# An antibody Fv against a bacterial DUF5678 domain-containing protein

Target sequence: MKLPTTNEEMEAIYNRYVKPLEGQYWGKFVAVCLDGRVLLGDDELQLFQEALHQFGSGNFVMMRVGLKAVGKIR

Starting heavy (HC) and light (LC) chains, each numbered sequentially: VH: EVQLVESGPGLVKPSETLSLTCTVSRFSSGIQLWTWIRQPPGKGLEWIGGIFNNGYTTYSSWAKSRVTISVDTSKNQFSLKLSSVTAADTAVYYCARAEPGTNIVDWIIALWGQGTLVTVSS VL: DIQMTQSPSSLSASVGDRVTITCQSIKSLSSYYLGWYQQKPGKAPKLLIYEASTLQSGVPSRFSGSGSGTDFTLTISSLQPEDFATYYCAGDDLFTIGWTFGQGTKVEIK

Structure prediction before any mutation:
Amino acid sequence: MKLPTTNEEMEAIYNRYVKPLEGQYWGKFVAVCLDGRVLLGDDELQLFQEALHQFGSGNFVMMRVGLKAVGKIR
Amino acid sequence: EVQLVESGPGLVKPSETLSLTCTVSRFSSGIQLWTWIRQPPGKGLEWIGGIFNNGYTTYSSWAKSRVTISVDTSKNQFSLKLSSVTAADTAVYYCARAEPGTNIVDWIIALWGQGTLVTVSS
Amino acid sequence: DIQMTQSPSSLSASVGDRVTITCQSIKSLSSYYLGWYQQKPGKAPKLLIYEASTLQSGVPSRFSGSGSGTDFTLTISSLQPEDFATYYCAGDDLFTIGWTFGQGTKVEIK
Repeated sequence: MKLPTTNEEMEAIYNRYVKPLEGQYWGKFVAVCLDGRVLLGDDELQLFQEALHQFGSGNFVMMRVGLKAVGKIR
Repeated sequence: EVQLVESGPGLVKPSETLSLTCTVSRFSSGIQLWTWIRQPPGKGLEWIGGIFNNGYTTYSSWAKSRVTISVDTSKNQFSLKLSSVTAADTAVYYCARAEPGTNIVDWIIALWGQGTLVTVSS
Repeated sequence: DIQMTQSPSSLSASVGDRVTITCQSIKSLSSYYLGWYQQKPGKAPKLLIYEASTLQSGVPSRFSGSGSGTDFTLTISSLQPEDFATYYCAGDDLFTIGWTFGQGTKVEIK
């Protein structure tokens, strides 16, 4: 998987990896790795640091369950 | 342990709608994908689609125009409707439960029903 | 959608043999979404391996999986009489939730 560059690509990532989590994990932060791994967390900064450690810089997208327009490439 | 049982007509006429129900012994609180897979006689497995606890549906590319999957939690059931059937839709139909493996979204098909044969014939 | 090709289509082996089945895709796949299923005649499939190499609970340790990218392997280290079955790999393209199954490999026990 490559880093998203369009709204359509960002939405596809949300639907594949984040949409199933709605309802149970609403409002959680999500890191989605380009290889399909996912991390969840309550604290955006703490999750980002964990994702940076596990996934590496430039290899993941930060999103929030229920807020697909907020995705950030990291 | 959770059990799944497929039910519905074993014979469907061409051009009609194939309709199956999967009865589940219980739904659980976890995130699960309730899904359908079919197998034509003597052939391989073909994934059809599924529905998550939250109502989100996903379908194979061939299924999108012909298949509707729905859930009725009050009856512990989920269903398959496949429109405009032909002889090519003759298969054993399995309902199944997919659940997370070690990554929270790596869906694995861990639990299968026994399967039911549906024949499309005049 | 992806395409999965298994080799061989069938094989015959003796109890105790090491059996290797391969699964190939045109596109590179994530090992996190590659699984192996066993199906005995007249029965539903059973999950053996997920995430390419993780053994499902209750599956004997003689089964193992390996591979990445376009080539994946299921190995049975010492074939047993109850391993007579057809084996399927299944994978997905990371963009849409779903499964594409290989065409199957039939294993016969002498």

All structures and binding effects described here come from computation rather than measurement.

## CDR-L3 and its neighbors

Q: How does a candidate with LC Leu94Ser and LC Phe95Tyr compare with the starting design?

A: It is predicted to bind far worse. LC Leu94 packs against target Asp35 and hydrogen-bonds through its backbone to Tyr17, while LC Phe95 rests on target Met1. The candidate has no reliable pose, so contacts cannot explain the drop.

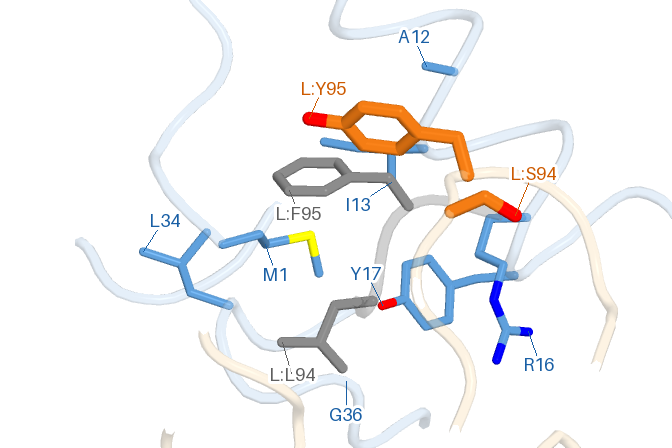
LC Leu94Ser and Phe95Tyr near target Met1 and Tyr17, with old side chains gray, new ones orange and target residues blue. In every panel, a dashed line is a polar contact in that particular model; the text goes by what most predictions agree on, which may be fewer bonds.

Q: What about LC Asp92Ala with LC Leu94Phe?

A: Computed binding goes down, and the pose is uncertain. Alanine cannot keep the salt bridge from LC Asp92 to target Arg16, a plausible cost, though the bulkier LC Phe94 may also contribute.

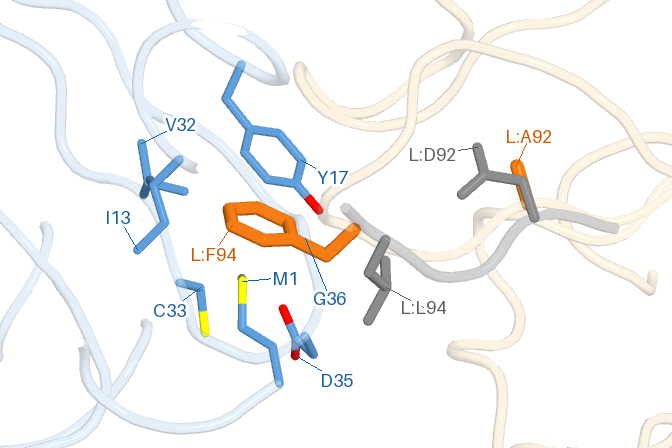
LC Asp92Ala and Leu94Phe on the earlier pose, near target Tyr17 and Asp35.

Q: What follows from HC Val105Arg in CDR-H3 and LC Tyr33Thr in CDR-L1?

A: The predicted effect is strongly negative, with no dependable pose. HC Val105 sits against target Tyr17, Leu21 and Val38, a largely nonpolar patch that probably suits a long cation poorly. Threonine may also be too short to replace LC Tyr33, which packs on target Arg16 and Gly36 and hydrogen-bonds to the latter's backbone.

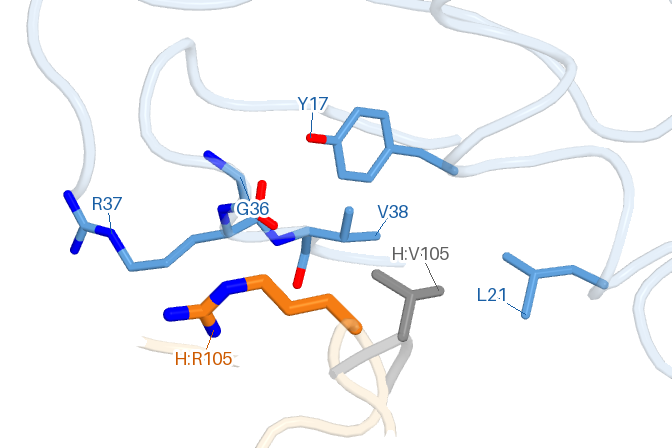
HC Val105Arg on the earlier pose, near target Tyr17, Leu21 and Val38.

## Around the target's Pro20

Q: How does HC Phe52Ile in CDR-H2 fare alongside LC Asp92Tyr?

A: This candidate ranks far lower, and its placement is unresolved. HC Phe52 lies against target Pro20, and aromatic faces pack well on proline rings. That ring and the charge paired with target Arg16 disappear together, so either loss could matter.

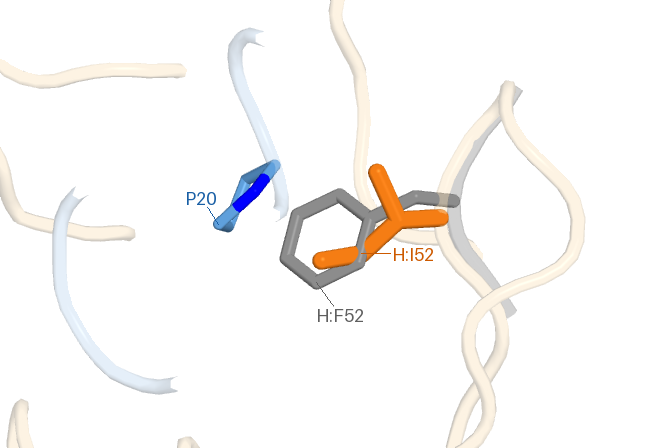
HC Phe52Ile on the earlier pose, beside target Pro20.

Q: What do HC Ser29Pro in CDR-H1 and HC Tyr56Gly in CDR-H2 do?

A: They are predicted to impair binding severely, leaving no trustworthy pose. HC Ser29 only grazes target Gln24, but HC Tyr56 covers target Lys19 and Pro20 and hydrogen-bonds to the Asn15 backbone. Glycine offers no side chain for either job, and proline may distort its loop.

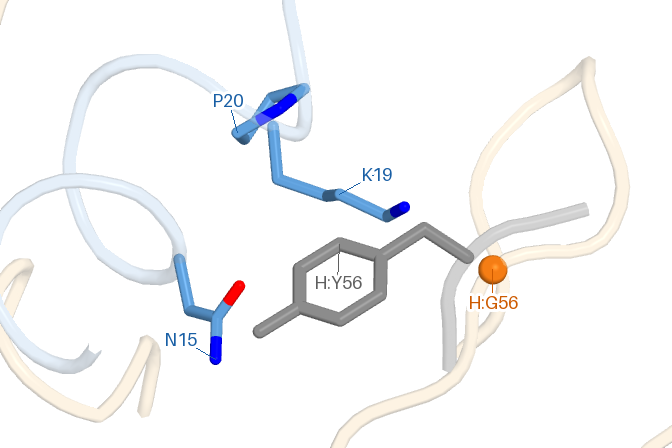
HC Tyr56Gly on the earlier pose, near target Asn15, Lys19 and Pro20.

Q: What happens with HC Phe52His, HC Asn54Tyr and LC Tyr33Gly?

A: Computed binding falls steeply, and no clear pose emerges. The ring on target Pro20 becomes more polar, and the ring on target Gly36 vanishes. Tyrosine may also be too large to reproduce HC Asn54's hydrogen bonds to the target backbone at Lys19 and Glu22.

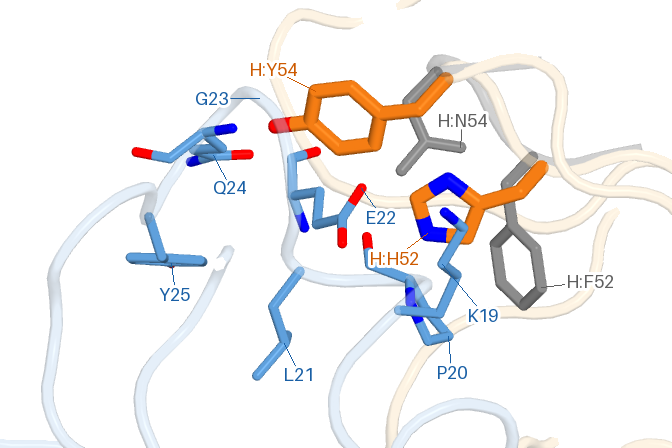
HC Asn54Tyr and Phe52His on the earlier pose, beside target Lys19 through Tyr25.

## CDR-H3 and the target strand

Q: What is the effect of HC Asn103Pro with LC Tyr32Pro?

A: The pair is predicted to bind far worse and cannot be placed with confidence. HC Asn103 hydrogen-bonds to the target backbone at Gly36 and Val38, while LC Tyr32 packs on target Asp35 and Arg37 and hydrogen-bonds to the arginine. Proline cannot donate hydrogen bonds and may bend both loops.

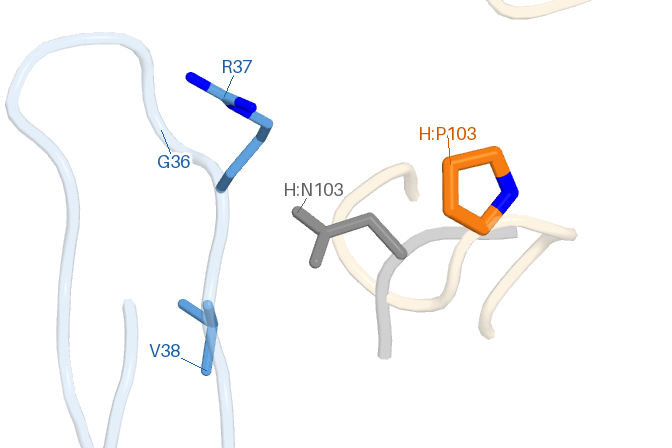
HC Asn103Pro on the earlier pose, near target Gly36, Arg37 and Val38.

Q: How about HC Tyr56Phe with HC Ile104Tyr?

A: The candidate ranks much lower, without a settled pose. HC Ile104 nestles among target Leu21, Tyr25, Val38 and Leu40, where tyrosine may be too bulky. HC Phe56 also lacks the hydroxyl that presumably bonds to target Asn15.

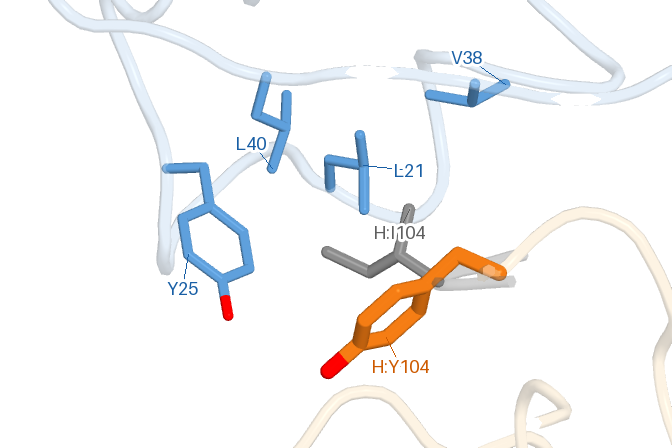
HC Ile104Tyr on the earlier pose, among target Leu21, Tyr25, Val38 and Leu40.

Q: What comes of HC Val105Gly with HC Asp106Ile?

A: Computed binding goes up, and this replaces the start as the best design so far. HC Gly105 only brushes the target, but HC Ile106 packs on target Gly36, where aspartate had no steady contact. LC Tyr33 gains a hydrogen bond to target Arg16. Meanwhile HC Asn103, Ile104 and Trp107 lose their contacts with target Gly36, Leu40 and Pro20, respectively. Perhaps glycine lets the loop resettle with a nonpolar neighbor against the strand, but the substitutions are not tested separately.

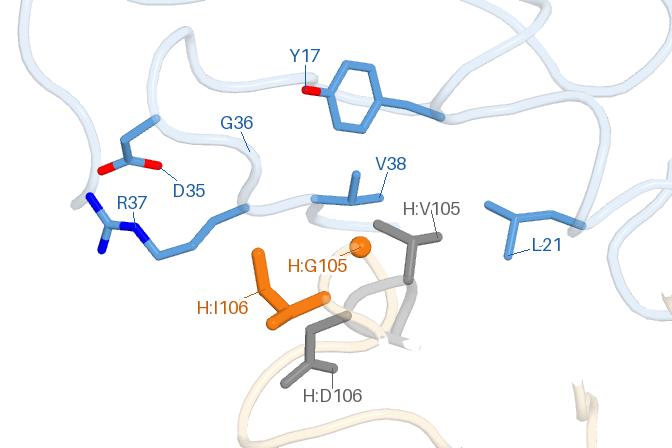
HC Val105Gly and Asp106Ile near target Tyr17, Gly36 and Val38.

Q: From there, what do HC Gly105Asp, HC Ile106Trp and LC Phe95Ile do?

A: Their predicted effect is sharply negative, and the pose is indeterminate. Aspartate may bury a charge near target Val38, and tryptophan may crowd target Gly36. LC Phe95 only skims target Arg16 beforehand, though its replacement could still matter.

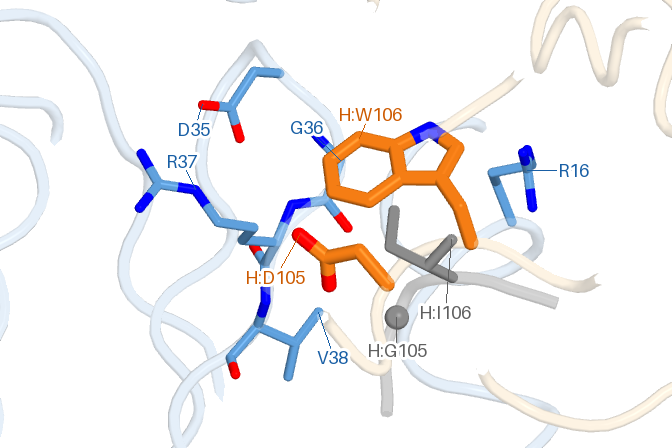
HC Gly105Asp and Ile106Trp on the earlier pose, near target Arg16 and Gly36.

## The flanking loops and the target's Arg16

Q: How does HC Asn54His with LC Thr96Ser compare?

A: It is predicted to bind better, and both substitutions are kept. HC Asn54 hydrogen-bonds to the target backbone at Lys19, Pro20 and Glu22; histidine retains the Lys19 bond and packs on Pro20 and Gly23. LC Ser96 forms a backbone hydrogen bond to target Arg16, which threonine hardly reaches, and LC Ser30 gains packing on target Asp35. Either site could supply the gain.

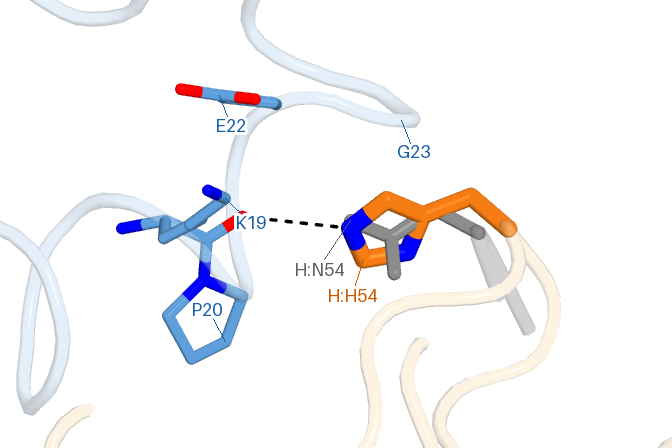
HC Asn54His near target Lys19, Pro20, Glu22 and Gly23.

Q: What about HC Ile31Met, HC Ile106Arg and LC Tyr32Lys?

A: Computed binding drops a long way, and no credible pose remains. HC Ile31 packs on target Leu21, Gln24 and Tyr25, where flexible methionine may fit less well. The other substitutions put positive charges near target Arg37, which may repel them.

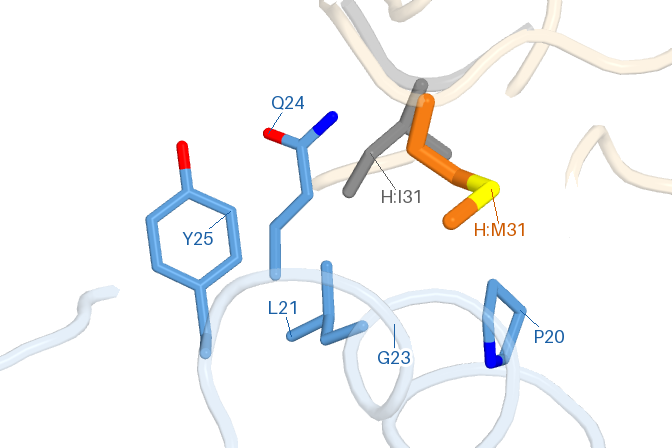
HC Ile31Met on the earlier pose, near target Leu21, Gln24 and Tyr25.

Q: What results from HC Gln32Tyr, LC Asp92Glu and LC Phe95Tyr?

A: The trio is predicted to improve binding and is carried forward. LC Glu92 preserves the salt bridge to target Arg16. LC Tyr95 keeps phenylalanine's packing on target Met1, leaves Ile13, and hydrogen-bonds to the Lys2 backbone, plausibly through its hydroxyl. HC position 32 makes no steady contact before or after.

Nearby, the HC Gly105 backbone bonds to target Arg16, LC Tyr33 trades that arginine for hydrogen bonds to target Tyr17 and Gly36, and HC Ile104 leaves target Tyr25. No single change can take the credit.

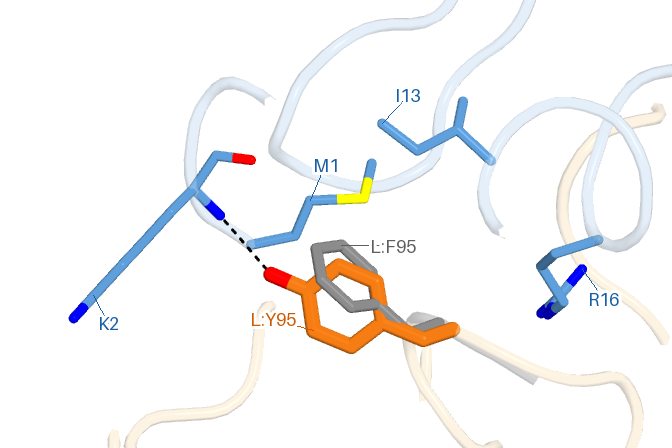
LC Phe95Tyr near target Met1, Lys2 and Ile13.

Q: What if HC His54Asn and LC Tyr95Phe restore two starting residues?

A: The candidate ranks lower, so HC His54 and LC Tyr95 stay. Asparagine bonds to the target backbone at Lys19 and Glu22 but lacks histidine's packing. Phenylalanine shifts to target Ala12 and Ile13, without the Lys2 bond, and LC Tyr33 loses its bond to target Gly36. This suggests that at least one of the two polar rings helps.

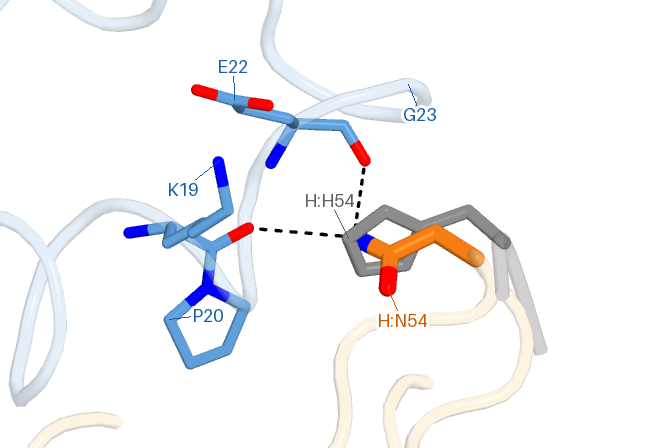
HC His54Asn near target Lys19, Pro20, Glu22 and Gly23.

Q: How do HC Ile106Met and LC Leu94Ser fare?

A: The predicted effect is positive, making this the best design so far. HC Ile106 by now has only a faint contact with target Gly36, whereas the longer methionine packs on Gly36 and Arg37. LC Ser94 gives up leucine's packing on target Met1 but keeps the backbone bond to Tyr17. HC Ile31 leaves target Leu21, and LC Tyr33 loses its Gly36 bond.

LC Ser94 and Tyr95, the very first pairing, now coexist in a higher-ranked design, so their effect apparently depends on the surrounding residues.

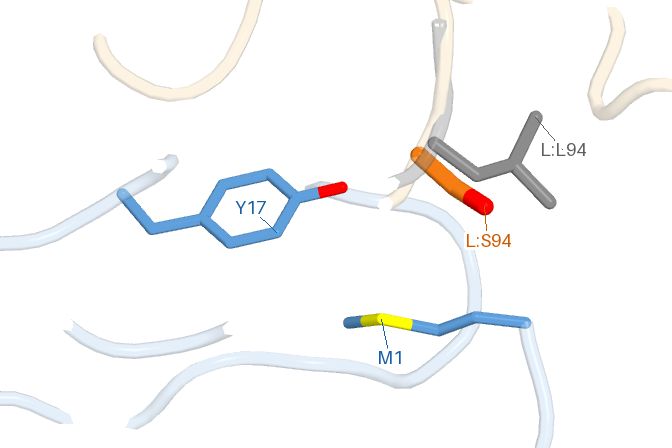
LC Leu94Ser near target Met1 and Tyr17.

Q: What do LC Glu92Arg and LC Ile97Val do?

A: They are predicted to bind far worse, with no well-defined pose, and are dropped. Arginine replaces the salt bridge to target Arg16 with likely repulsion, while valine shortens a side chain that packs on the same residue.

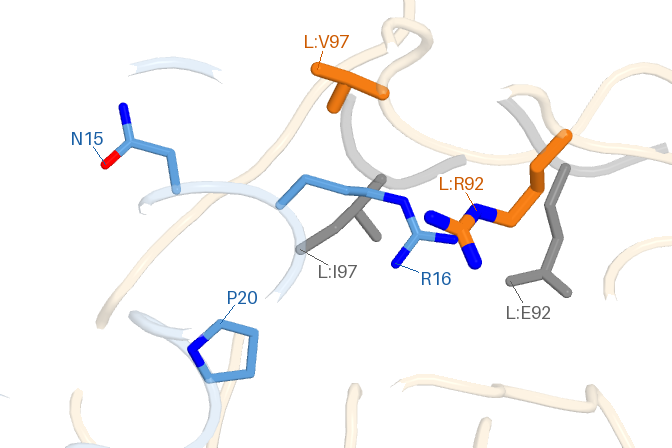
LC Glu92Arg and Ile97Val on the earlier pose, near target Arg16.

## The whole interface

The best design overall has a confidently modelled interface and is predicted to bind far better than the start. It carries HC Gln32Tyr, Asn54His, Val105Gly and Asp106Met, with LC Asp92Glu, Leu94Ser, Phe95Tyr and Thr96Ser.

Its sequences: VH: EVQLVESGPGLVKPSETLSLTCTVSRFSSGIYLWTWIRQPPGKGLEWIGGIFNHGYTTYSSWAKSRVTISVDTSKNQFSLKLSSVTAADTAVYYCARAEPGTNIGMWIIALWGQGTLVTVSS VL: DIQMTQSPSSLSASVGDRVTITCQSIKSLSSYYLGWYQQKPGKAPKLLIYEASTLQSGVPSRFSGSGSGTDFTLTISSLQPEDFATYYCAGEDSYSIGWTFGQGTKVEIK

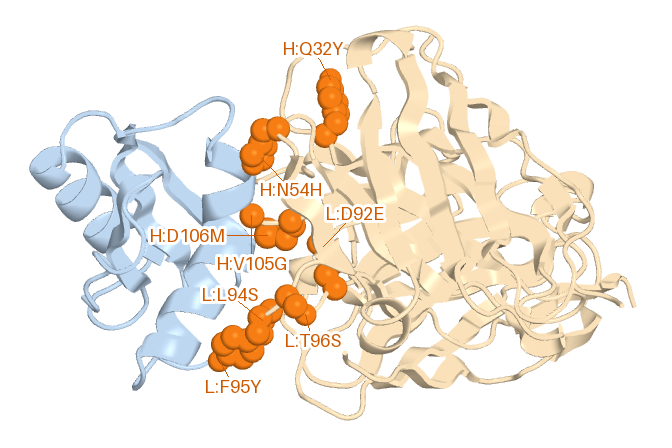
The final complex, with the target pale blue, the binder pale orange and side chains that differ from the start as orange spheres.

Since every candidate combines substitutions, preferences at individual positions are inferences. At target Arg16, the predictions favor an acid at LC 92, packing from LC Ile97, and backbone hydrogen bonds from HC Gly105 and LC Asp93 and Ser96. Around target Pro20, they favor the rings of HC Phe52, His54, Tyr56 and Trp107, with HC Ile31 against nearby Gln24 and Tyr25.

Along target Asp35 to Val38, they favor hydrogen bonding from HC Asn103, aliphatic HC Ile104, tiny HC Gly105 beside flexible, nonpolar HC Met106, and tyrosines at LC 32 and 33. LC Tyr95 reaches the target's N-terminus and, like LC Ser94, is favored only with the other retained changes present.

The predictions argue against removing the LC 92 acid, stripping interface aromatics, and placing proline in the contact loops. They also disfavor charge at HC 105, bulky rings at HC 104 or 106, and positive side chains near target Arg16 or Arg37.